Substitutions in an antibody against an ABM domain-containing protein

The target was an ABM domain-containing protein from Actinomycetota: MYARVSTIQGPTDRMDEGIDTMRENILPAVKQIDGFKGVLNLIDRQTGKGLVVTLWETEEALKTSEEQANQLRRQAAESIGATSEPTVERYEVAMYEVEAPITV

The starting antibody Fv, numbered sequentially along each chain, was: VH: DVKLQESGGGSVKLGGSLKLSCVVSGFTFKGTQMSWVRQTPEKRLELVAVINDIVNLKYYPDNVKGRFTISRDNAENTLYLQMSSLKSEDTALYYCARGKPGLVRLVYWGQGTSVTVSS VL: DIQLTQSPASLAVSLGQRATISCRASQSVYKYGADLLHWYQHKPGQPPKLLIKYASRLESGVPARFSGSGSGTDFTLNIHPVEEEDTATYYCQHSDFLYATFGGGTKLEIK

Here is the predicted structure of the unmutated complex.
């Protein structure tokens, strides 16, 4: 299992627009891509920093999703008025453990 | 400024065809989700087509599926709706619409183009 | 598919009073941590305008006399105090990825 970690920095007063963008478009769109396994969206409301971690079944799925992920990241950055260029990192998942899914 | 401008409406006979266009400006068109929405003479709003080219998906409700085709030309910043086998219930004001960047809630709407289907 | 039923179909309200518009969904619209239900104002000759998002969040630039409430399947739009410029048809909308449905509309008139 592989992960893409995107870091986006924007104004603190537009964090909710980023959450809206994740809910309305990014999450539903990325779920349509073959090999998608999960997403975790982390935010720091005091700094305006956000992290989006997407999980992929295989390294191939991570690679083939790159162009679609780039377009989705651009939309997220635009929705919040990102103050710097987003950064992107790629990892192999060494361990994955969750207790029970949070249903919201 | 986000601008959406529809064209191509008019009168057409039952069973006829018509192609609507929507020229857009003021945002990066490629990779956006775009919609066609119509307002019937009874003032009901109905979604008629959606296109998302990031995941290459289109959606049509059952009452237009197989008769309407949504498409886009990213080089021309233009959205299309090809309508065929037109019925009287297709008479409506057709809007081109989209959300803010990354949103699917419809915030930006054109002025609409009128389609009248007559016997 | 989710159907939205608005009531009433039309409403006449005196200037300065409260208008209350109801929207009922055929099933829950709660998904991804929010109620995916929104309210639009539509005046003749103008495109529809978004007023309320996610049941209760006011869109930027919309007057505070508009408010929304409800969750799951039952939702309400309130306008208080009603002003002359509020003459319009109001729609609730459910939206999700590649999908949207609208309520039948409620025509508001100032009497």
């Amino acid at each position: 299992m592989y992960a893409r970690v995107s870091t986006i920095q924007g104004p603190t007063d537009r964090m909710d627009e980023g959450i809206d963008t994740m809910r309305e478009n990014i999450l539903p769109a990325v779920k349509q891509i073959d090999g998608f396994k999960g997403v975790l969206n982390l935010i720091d409301r005091q700094t305006g920093k956000g992290l989006v971690v997407t999980l992929w079944e295989t390294e191939e799925a991570l690679k083939t999703s790159e162009e679609q992920a780039n377009q989705l990241r651009r939309q997220a950055a635009e929705s919040i008025g990102a103050t710097s260029e987003p950064t992107v990192e790629r990892y192999e998942v060494a361990m994955y453990e969750v207790e029970a899914p949070i249903t919201v | 400024d986000v601008k959406l401008q529809e064209s191509g409406g008019g009168s057409v006979k039952l069973g006829g065809s018509l192609k609507l266009s929507c020229v857009v400006s003021g945002f990066t068109f490629k990779g956006t989700q775009m919609s066609w929405v119509r307002q019937t003479p009874e003032k009901r709003l109905e979604l008629v087509a959606v296109i998302n080219d990031i995941v290459n998906l289109k959606y049509y409700p059952d009452n237009v599926k197989g008769r309407f085709t949504i498409s886009r030309d990213n080089a021309e910043n233009t959205l299309y709706l090809q309508m065929s086998s037109l019925k009287s219930e297709d008479t409506a004001l057709y809007y081109c619409a989209r959300g803010k960047p990354g949103l699917v809630r419809l915030v930006y709407w054109g002025q609409g183009t009128s389609v009248t289907v007559s016997s | 598919d989710i159907q939205l039923t608005q009531s009433p179909a039309s409403l006449a309200v005196s200037l300065g009073q409260r208008a209350t518009i109801s929207c009922r969904a055929s099933q829950s619209v709660y998904k991804y941590g929010a109620d995916l239900l929104h309210w639009y104002q539509h005046k003749p000759g103008q495109p529809p305008k978004l007023l309320i998002k996610y049941a209760s969040r006011l869109e930027s630039g919309v007057p505070a006399r508009f408010s929304g409430s409800g969750s799951g399947t039952d939702f309400t739009l309130n306008i208080h105090p009603v002003e002359e410029e509020d003459t319009a048809t109001y729609y609730c909308q459910h939206s999700d990825f590649l999908y949207a449905t609208f309520g039948g509309g409620t025509k508001l008139e100032i009497k």

Every structure here was predicted, and every outcome came from comparing modelled interfaces, with nothing measured.

The first variant, H:Val104Thr + L:Tyr32Asp, ranked better than the start and became the current lead. (H: and L: mark the antibody's heavy and light chains; residues without a prefix are the target's.) The valine had rested against Glu24 and Asn25. Threonine, similar in shape but polar, kept the backbone hydrogen bond to Glu24 and traded the packing for a hydrogen bond to that residue's backbone. L:Asp32 retained the backbone bond to Arg23 but lost the tyrosine's packing on Arg23, Leu27 and Pro28. Perhaps the new bond outweighed those losses, though neither substitution was tested alone.

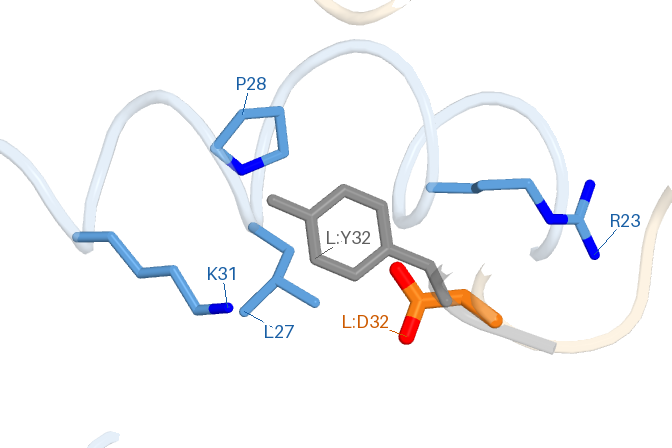
L:Tyr32Asp beside Arg23, Leu27, Pro28 and Lys31, with the old side chain gray, the new one orange and target residues blue. Only one of the repeated predictions is pictured each time, with dashes for its possible hydrogen bonds; the text goes by what most predictions agree on, which may be fewer bonds.

Next came H:Ile54Leu + H:Leu103Trp, which was predicted to weaken binding. H:Leu54 reproduced the isoleucine's contacts with Gln68, Gln71 and Leu72. The tryptophan, however, only grazed Thr21 and Glu24, where leucine had packed against both and Asp20, and H:Arg105 lost a salt bridge to Asp20. The large ring may have fitted this loop poorly.

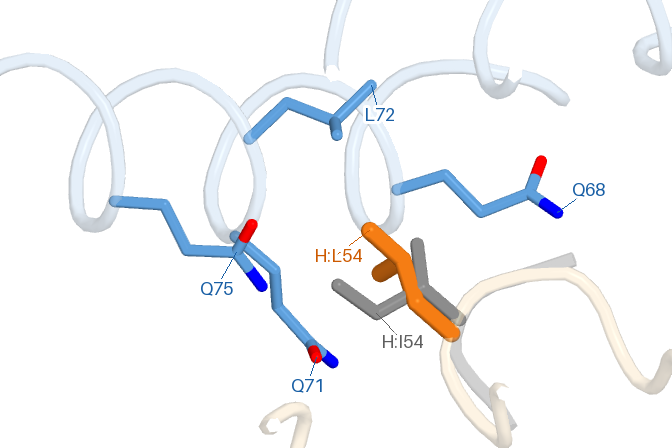
H:Ile54Leu among Gln68, Gln71, Leu72 and Gln75.

H:Leu103Ile + L:Phe97Ile ranked far worse. In the current lead, the leucine lay against Asp20, Thr21 and Glu24, and the phenylalanine covered Pro28 and Ala29. The variant could not be placed reliably on the target, so there were no new contacts to explain the drop.

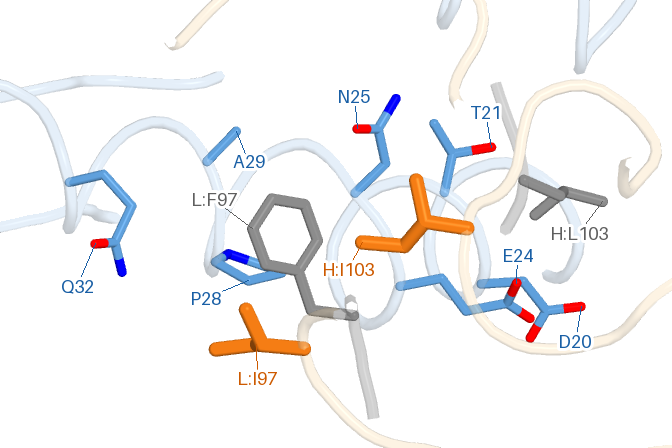
H:Leu103Ile + L:Phe97Ile laid onto the earlier pose, near Asp20, Thr21, Glu24, Pro28 and Ala29.

With L:Ala34Val + L:Tyr54Glu, the antibody was predicted to bind much more weakly. Valine touched Arg23, as alanine had. The tyrosine had packed against Asp20, Arg23 and Glu24 and hydrogen-bonded to Glu24. Glutamate formed a salt bridge with Arg23 but brought negative charge close to both acids, and that repulsion probably contributed. Arg23 also lost its contacts with L:Asp32 and L:Leu36.

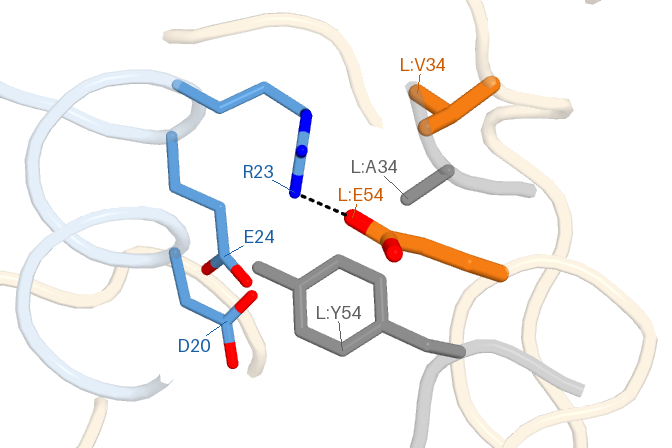
L:Ala34Val + L:Tyr54Glu facing Asp20, Arg23 and Glu24.

H:Gly102Leu + L:Phe97Leu came out far behind in the prediction. The glycine had skimmed Thr21, Asn25, Gln75 and Ser79, so leucine may have lacked room, while the other substitution removed the ring from Pro28 and Ala29. With no trustworthy pose for the variant, both explanations remained guesses.

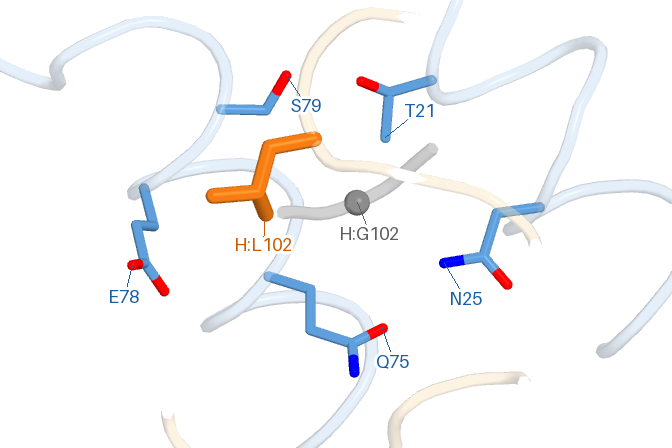
H:Gly102Leu laid onto the earlier pose, with Thr21, Asn25, Gln75, Glu78 and Ser79.

H:Leu103Gly, on its own, was predicted to strengthen binding and gave the new current lead. Leucine's packing on Asp20, Thr21 and Glu24 disappeared, leaving glycine just brushing Glu24 and Asn25. Around it, H:Lys100 gained a backbone hydrogen bond to Thr21 and H:Pro101 shifted from Glu78 to Gln75, while H:Thr104 lost its backbone bond to Glu24 and H:Arg105 its bridge to Asp20. These contacts did not readily explain the gain; a small, flexible residue may have let the loop settle with less strain.

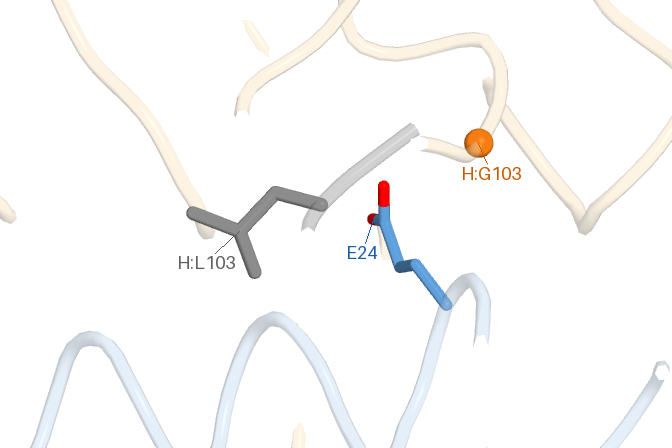
H:Leu103Gly near Glu24, with the old binder laid onto the new pose.

Against that lead, H:Thr104Asn + L:His38Val ranked worse. Neither threonine nor asparagine held a steady target contact here, and valine gave up the histidine's faint touch on Glu24. H:Pro101 reached Ser79, but H:Lys100 lost its bond to Thr21, so the cost may have been indirect, through loop shape.

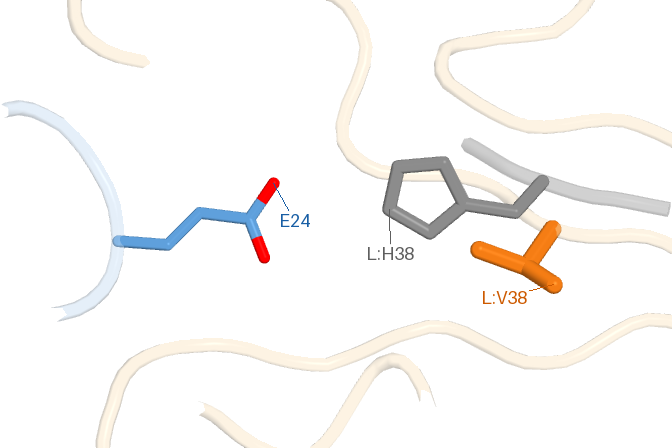
L:His38Val shown with Glu24.

H:Lys30Asp + L:Ser95Asn left predicted binding about the same and was not kept. Aspartate, like lysine, hardly reached Gln71. Asparagine hydrogen-bonded to Glu24, which serine had only grazed, but losing the bond between H:Lys100 and Thr21 may have offset that.

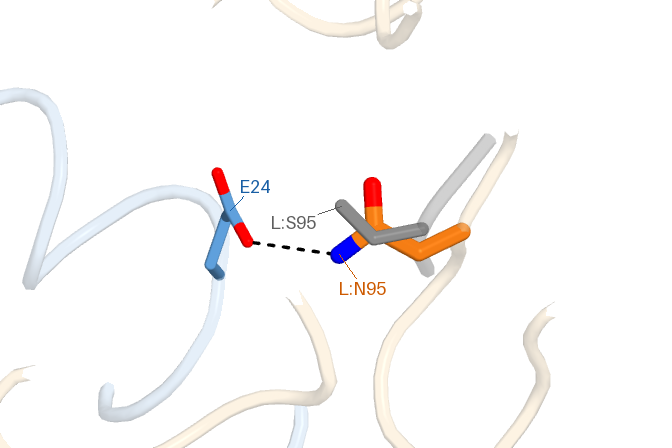
L:Ser95Asn next to Glu24.

H:Gly102Asp + L:Ser95Lys was predicted to diminish binding sharply. Where glycine had merely brushed Asn25, aspartate made a backbone bond to it, and also packed against and hydrogen-bonded to Thr21. Lysine found no steady partner, despite the acidic Glu24 near the old serine. Other contacts formed with Asp20, Arg23 and Glu24, while H:Lys100 and H:Pro101 let go of Thr21 and Gln75. That exchange hardly explained so large a fall, though confining charges without partners might have been costly.

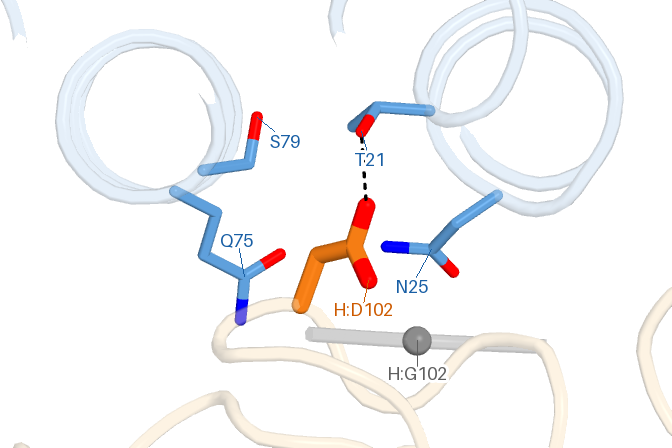
H:Gly102Asp among Thr21, Asn25, Gln75 and Ser79.

H:Pro101Leu + L:Leu36Met ranked about level with the current lead, which stayed. Leucine extended the proline's packing on Gln75 to Glu78 and Ser79, and methionine settled against Arg23, which its predecessor had scarcely met. H:Lys100 lost its bond to Thr21, and the extra packing brought no net benefit.

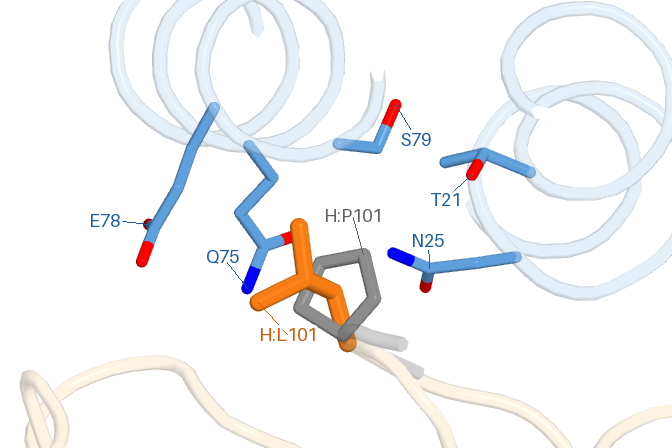
H:Pro101Leu with Thr21, Asn25, Gln75, Glu78 and Ser79.

The prediction put H:Phe27Tyr + H:Asn52Ser behind. Neither aromatic residue steadily touched the target, and the shorter serine lost only the asparagine's marginal contact with Asn25 and Ala29. The interface offered little explanation.

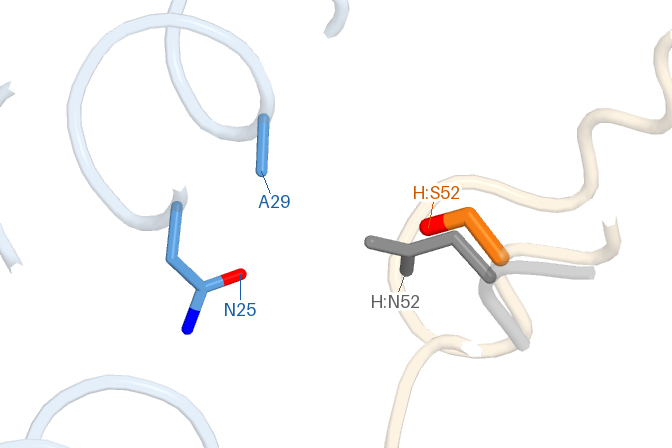
H:Asn52Ser shown with Asn25 and Ala29.

H:Lys30Asp + L:Ser95Phe was predicted to bind more weakly. This time the aspartate made a backbone hydrogen bond to Arg74, while phenylalanine lacked even the serine's slight contact with Glu24. The heavy-chain loop around H:Pro101 exchanged partners, and L:Tyr54 stopped packing on Glu24. Since the same aspartate had been tolerated alongside L:Asn95, the bulky, nonpolar phenylalanine was the likelier cause.

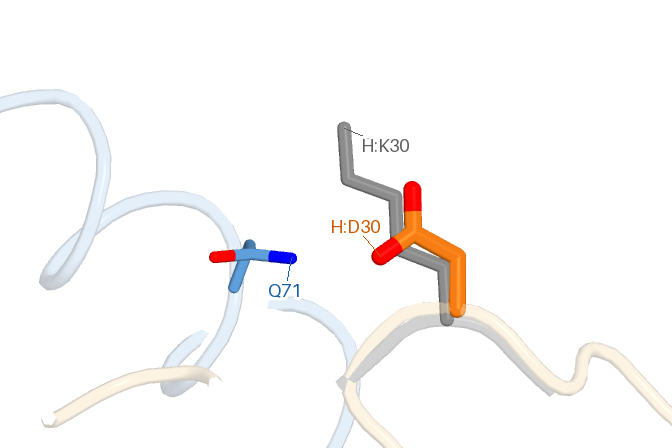
H:Lys30Asp shown with Gln71.

L:Asp32Tyr + L:Phe97Leu ranked worse. The restored tyrosine kept the contacts with Arg23 and regained Leu27 and Pro28, and leucine met Pro28 and Ala29 as phenylalanine had. Packing also grew elsewhere, although H:Lys100 lost its bond to Thr21. The contacts left the result unclear; leucine may have been a poor stand-in for a flat ring.

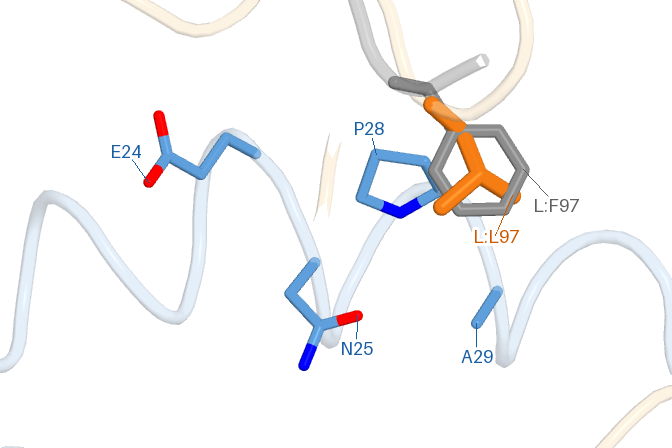
L:Phe97Leu beside Glu24, Asn25, Pro28 and Ala29.

L:Asp32Tyr + L:Ser95Gln was predicted to boost binding and became the current lead. Aspartate had reached only Arg23, whereas tyrosine also spread over Leu27 and Pro28 and hydrogen-bonded to Lys31. Glutamine had no steady target contact. Meanwhile H:Gly102 and H:Thr104 gained backbone bonds to Asn25 and Glu24, H:Pro101 returned from Gln75 to Glu78, H:Lys100 released Thr21, and L:Tyr54 lost its packing on Glu24. Because tyrosine had not accompanied a gain before, its value probably depended on its neighbors, with glutamine perhaps acting indirectly.

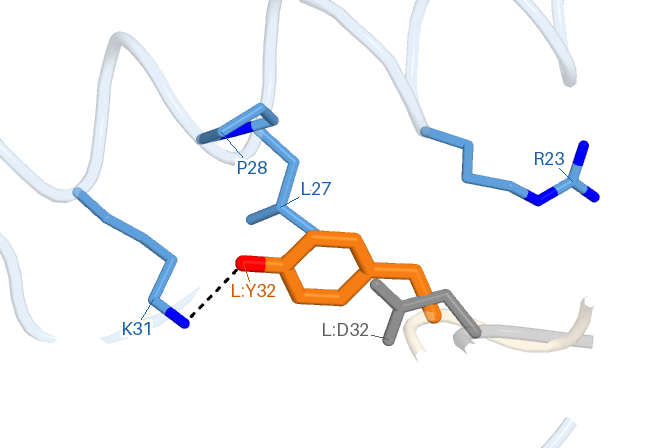
L:Asp32Tyr beside Arg23, Leu27, Pro28 and Lys31.

The single substitution H:Gly103Asp was predicted to weaken binding greatly. Glycine had lightly touched Glu24; aspartate pressed a like charge against it, and both H:Thr104 and H:Arg105 lost their backbone bonds to that glutamate. Repulsion most likely disturbed the loop's hold.

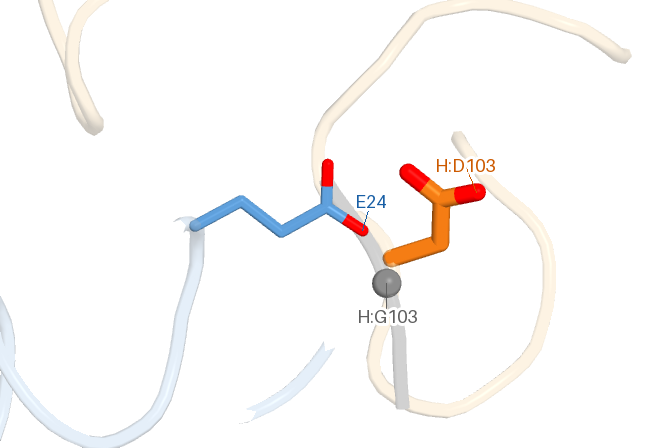
H:Gly103Asp next to Glu24.

H:Leu57Asn + L:Phe97Asn came out behind in the prediction. H:Asn57 replaced leucine's packing on Gln32 with a hydrogen bond, and H:Val55 lost Gln32. L:Asn97 touched only Pro28, where the ring had spanned Asn25, Pro28 and Ala29. H:Arg105 regained Asp20 and L:Tyr32 packed against Lys31, but these gains apparently could not replace the nonpolar coverage.

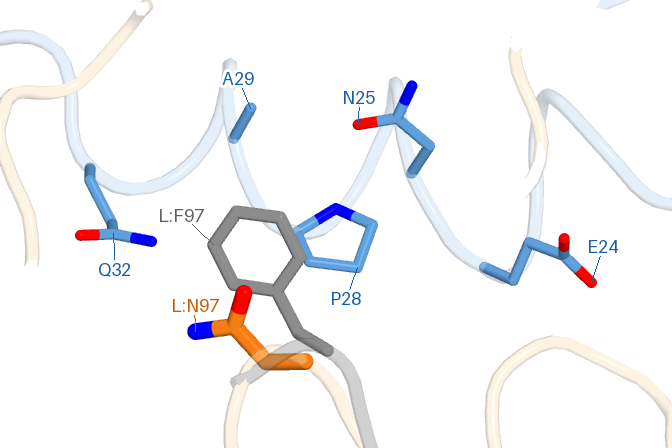
L:Phe97Asn with Glu24, Asn25, Pro28, Ala29 and Gln32.

H:Gly31Thr + H:Pro101Arg ranked far worse. Threonine preserved glycine's backbone bond to Gln75. Arginine left the proline's place against Glu78, packed on Thr21 and Ser79 and made a backbone bond to Asn25, but its charge lay near Arg14. H:Gly102 and H:Thr104 lost their hydrogen bonds to Asn25 and Glu24, suggesting that repulsion or bulk had displaced the loop.

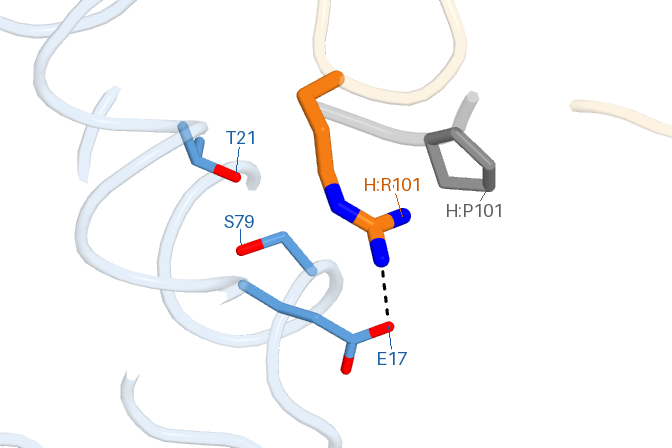
H:Pro101Arg near Glu17, Thr21 and Ser79, with the old binder laid onto the new pose.

The best design overall therefore carried H:Leu103Gly + H:Val104Thr + L:Ser95Gln, with L:Tyr32 restored. It ranked far better than the start, and its interface was predicted with confidence.

Its sequence was: VH: DVKLQESGGGSVKLGGSLKLSCVVSGFTFKGTQMSWVRQTPEKRLELVAVINDIVNLKYYPDNVKGRFTISRDNAENTLYLQMSSLKSEDTALYYCARGKPGGTRLVYWGQGTSVTVSS VL: DIQLTQSPASLAVSLGQRATISCRASQSVYKYGADLLHWYQHKPGQPPKLLIKYASRLESGVPARFSGSGSGTDFTLNIHPVEEEDTATYYCQHQDFLYATFGGGTKLEIK

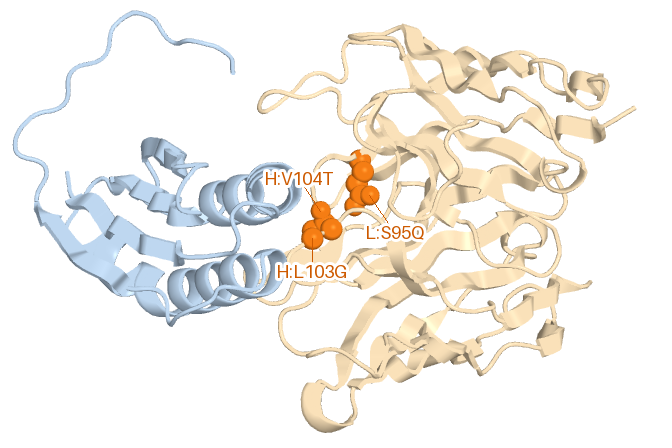
The whole final complex, with the target pale blue, the binder pale orange and side chains that differ from the start as orange spheres.

So what did this target want? The predictions favored a heavy-chain loop lying close against Glu24 and Asn25, with glycine at H:102 and H:103, a small hydrogen-bonding threonine at H:104, and H:Arg105 pairing with Glu24. Of these, only glycine at H:103 was shown to help in isolation. Around that center they favored aromatic rings: L:Tyr54 by Asp20, Arg23 and Glu24, L:Phe97 over Pro28 and Ala29, and, in company with L:Gln95, L:Tyr32 along Arg23 to Lys31. Nonpolar H:Ile54 against Gln68, Gln71 and Leu72, H:Val55 and H:Leu57 against Gln32, and the salt bridge from L:Arg57 to Asp20 supported the edges.

The predictions disfavored acids at H:103 or L:54 beside Glu24, and arginine at H:101 near Arg14. Variants that enlarged either loop glycine or removed the ring at L:97 also fell behind, although most of that evidence came from paired substitutions. Extra contacts alone did not ensure a better rank; compatible charges and room for the loop's backbone appeared to matter more.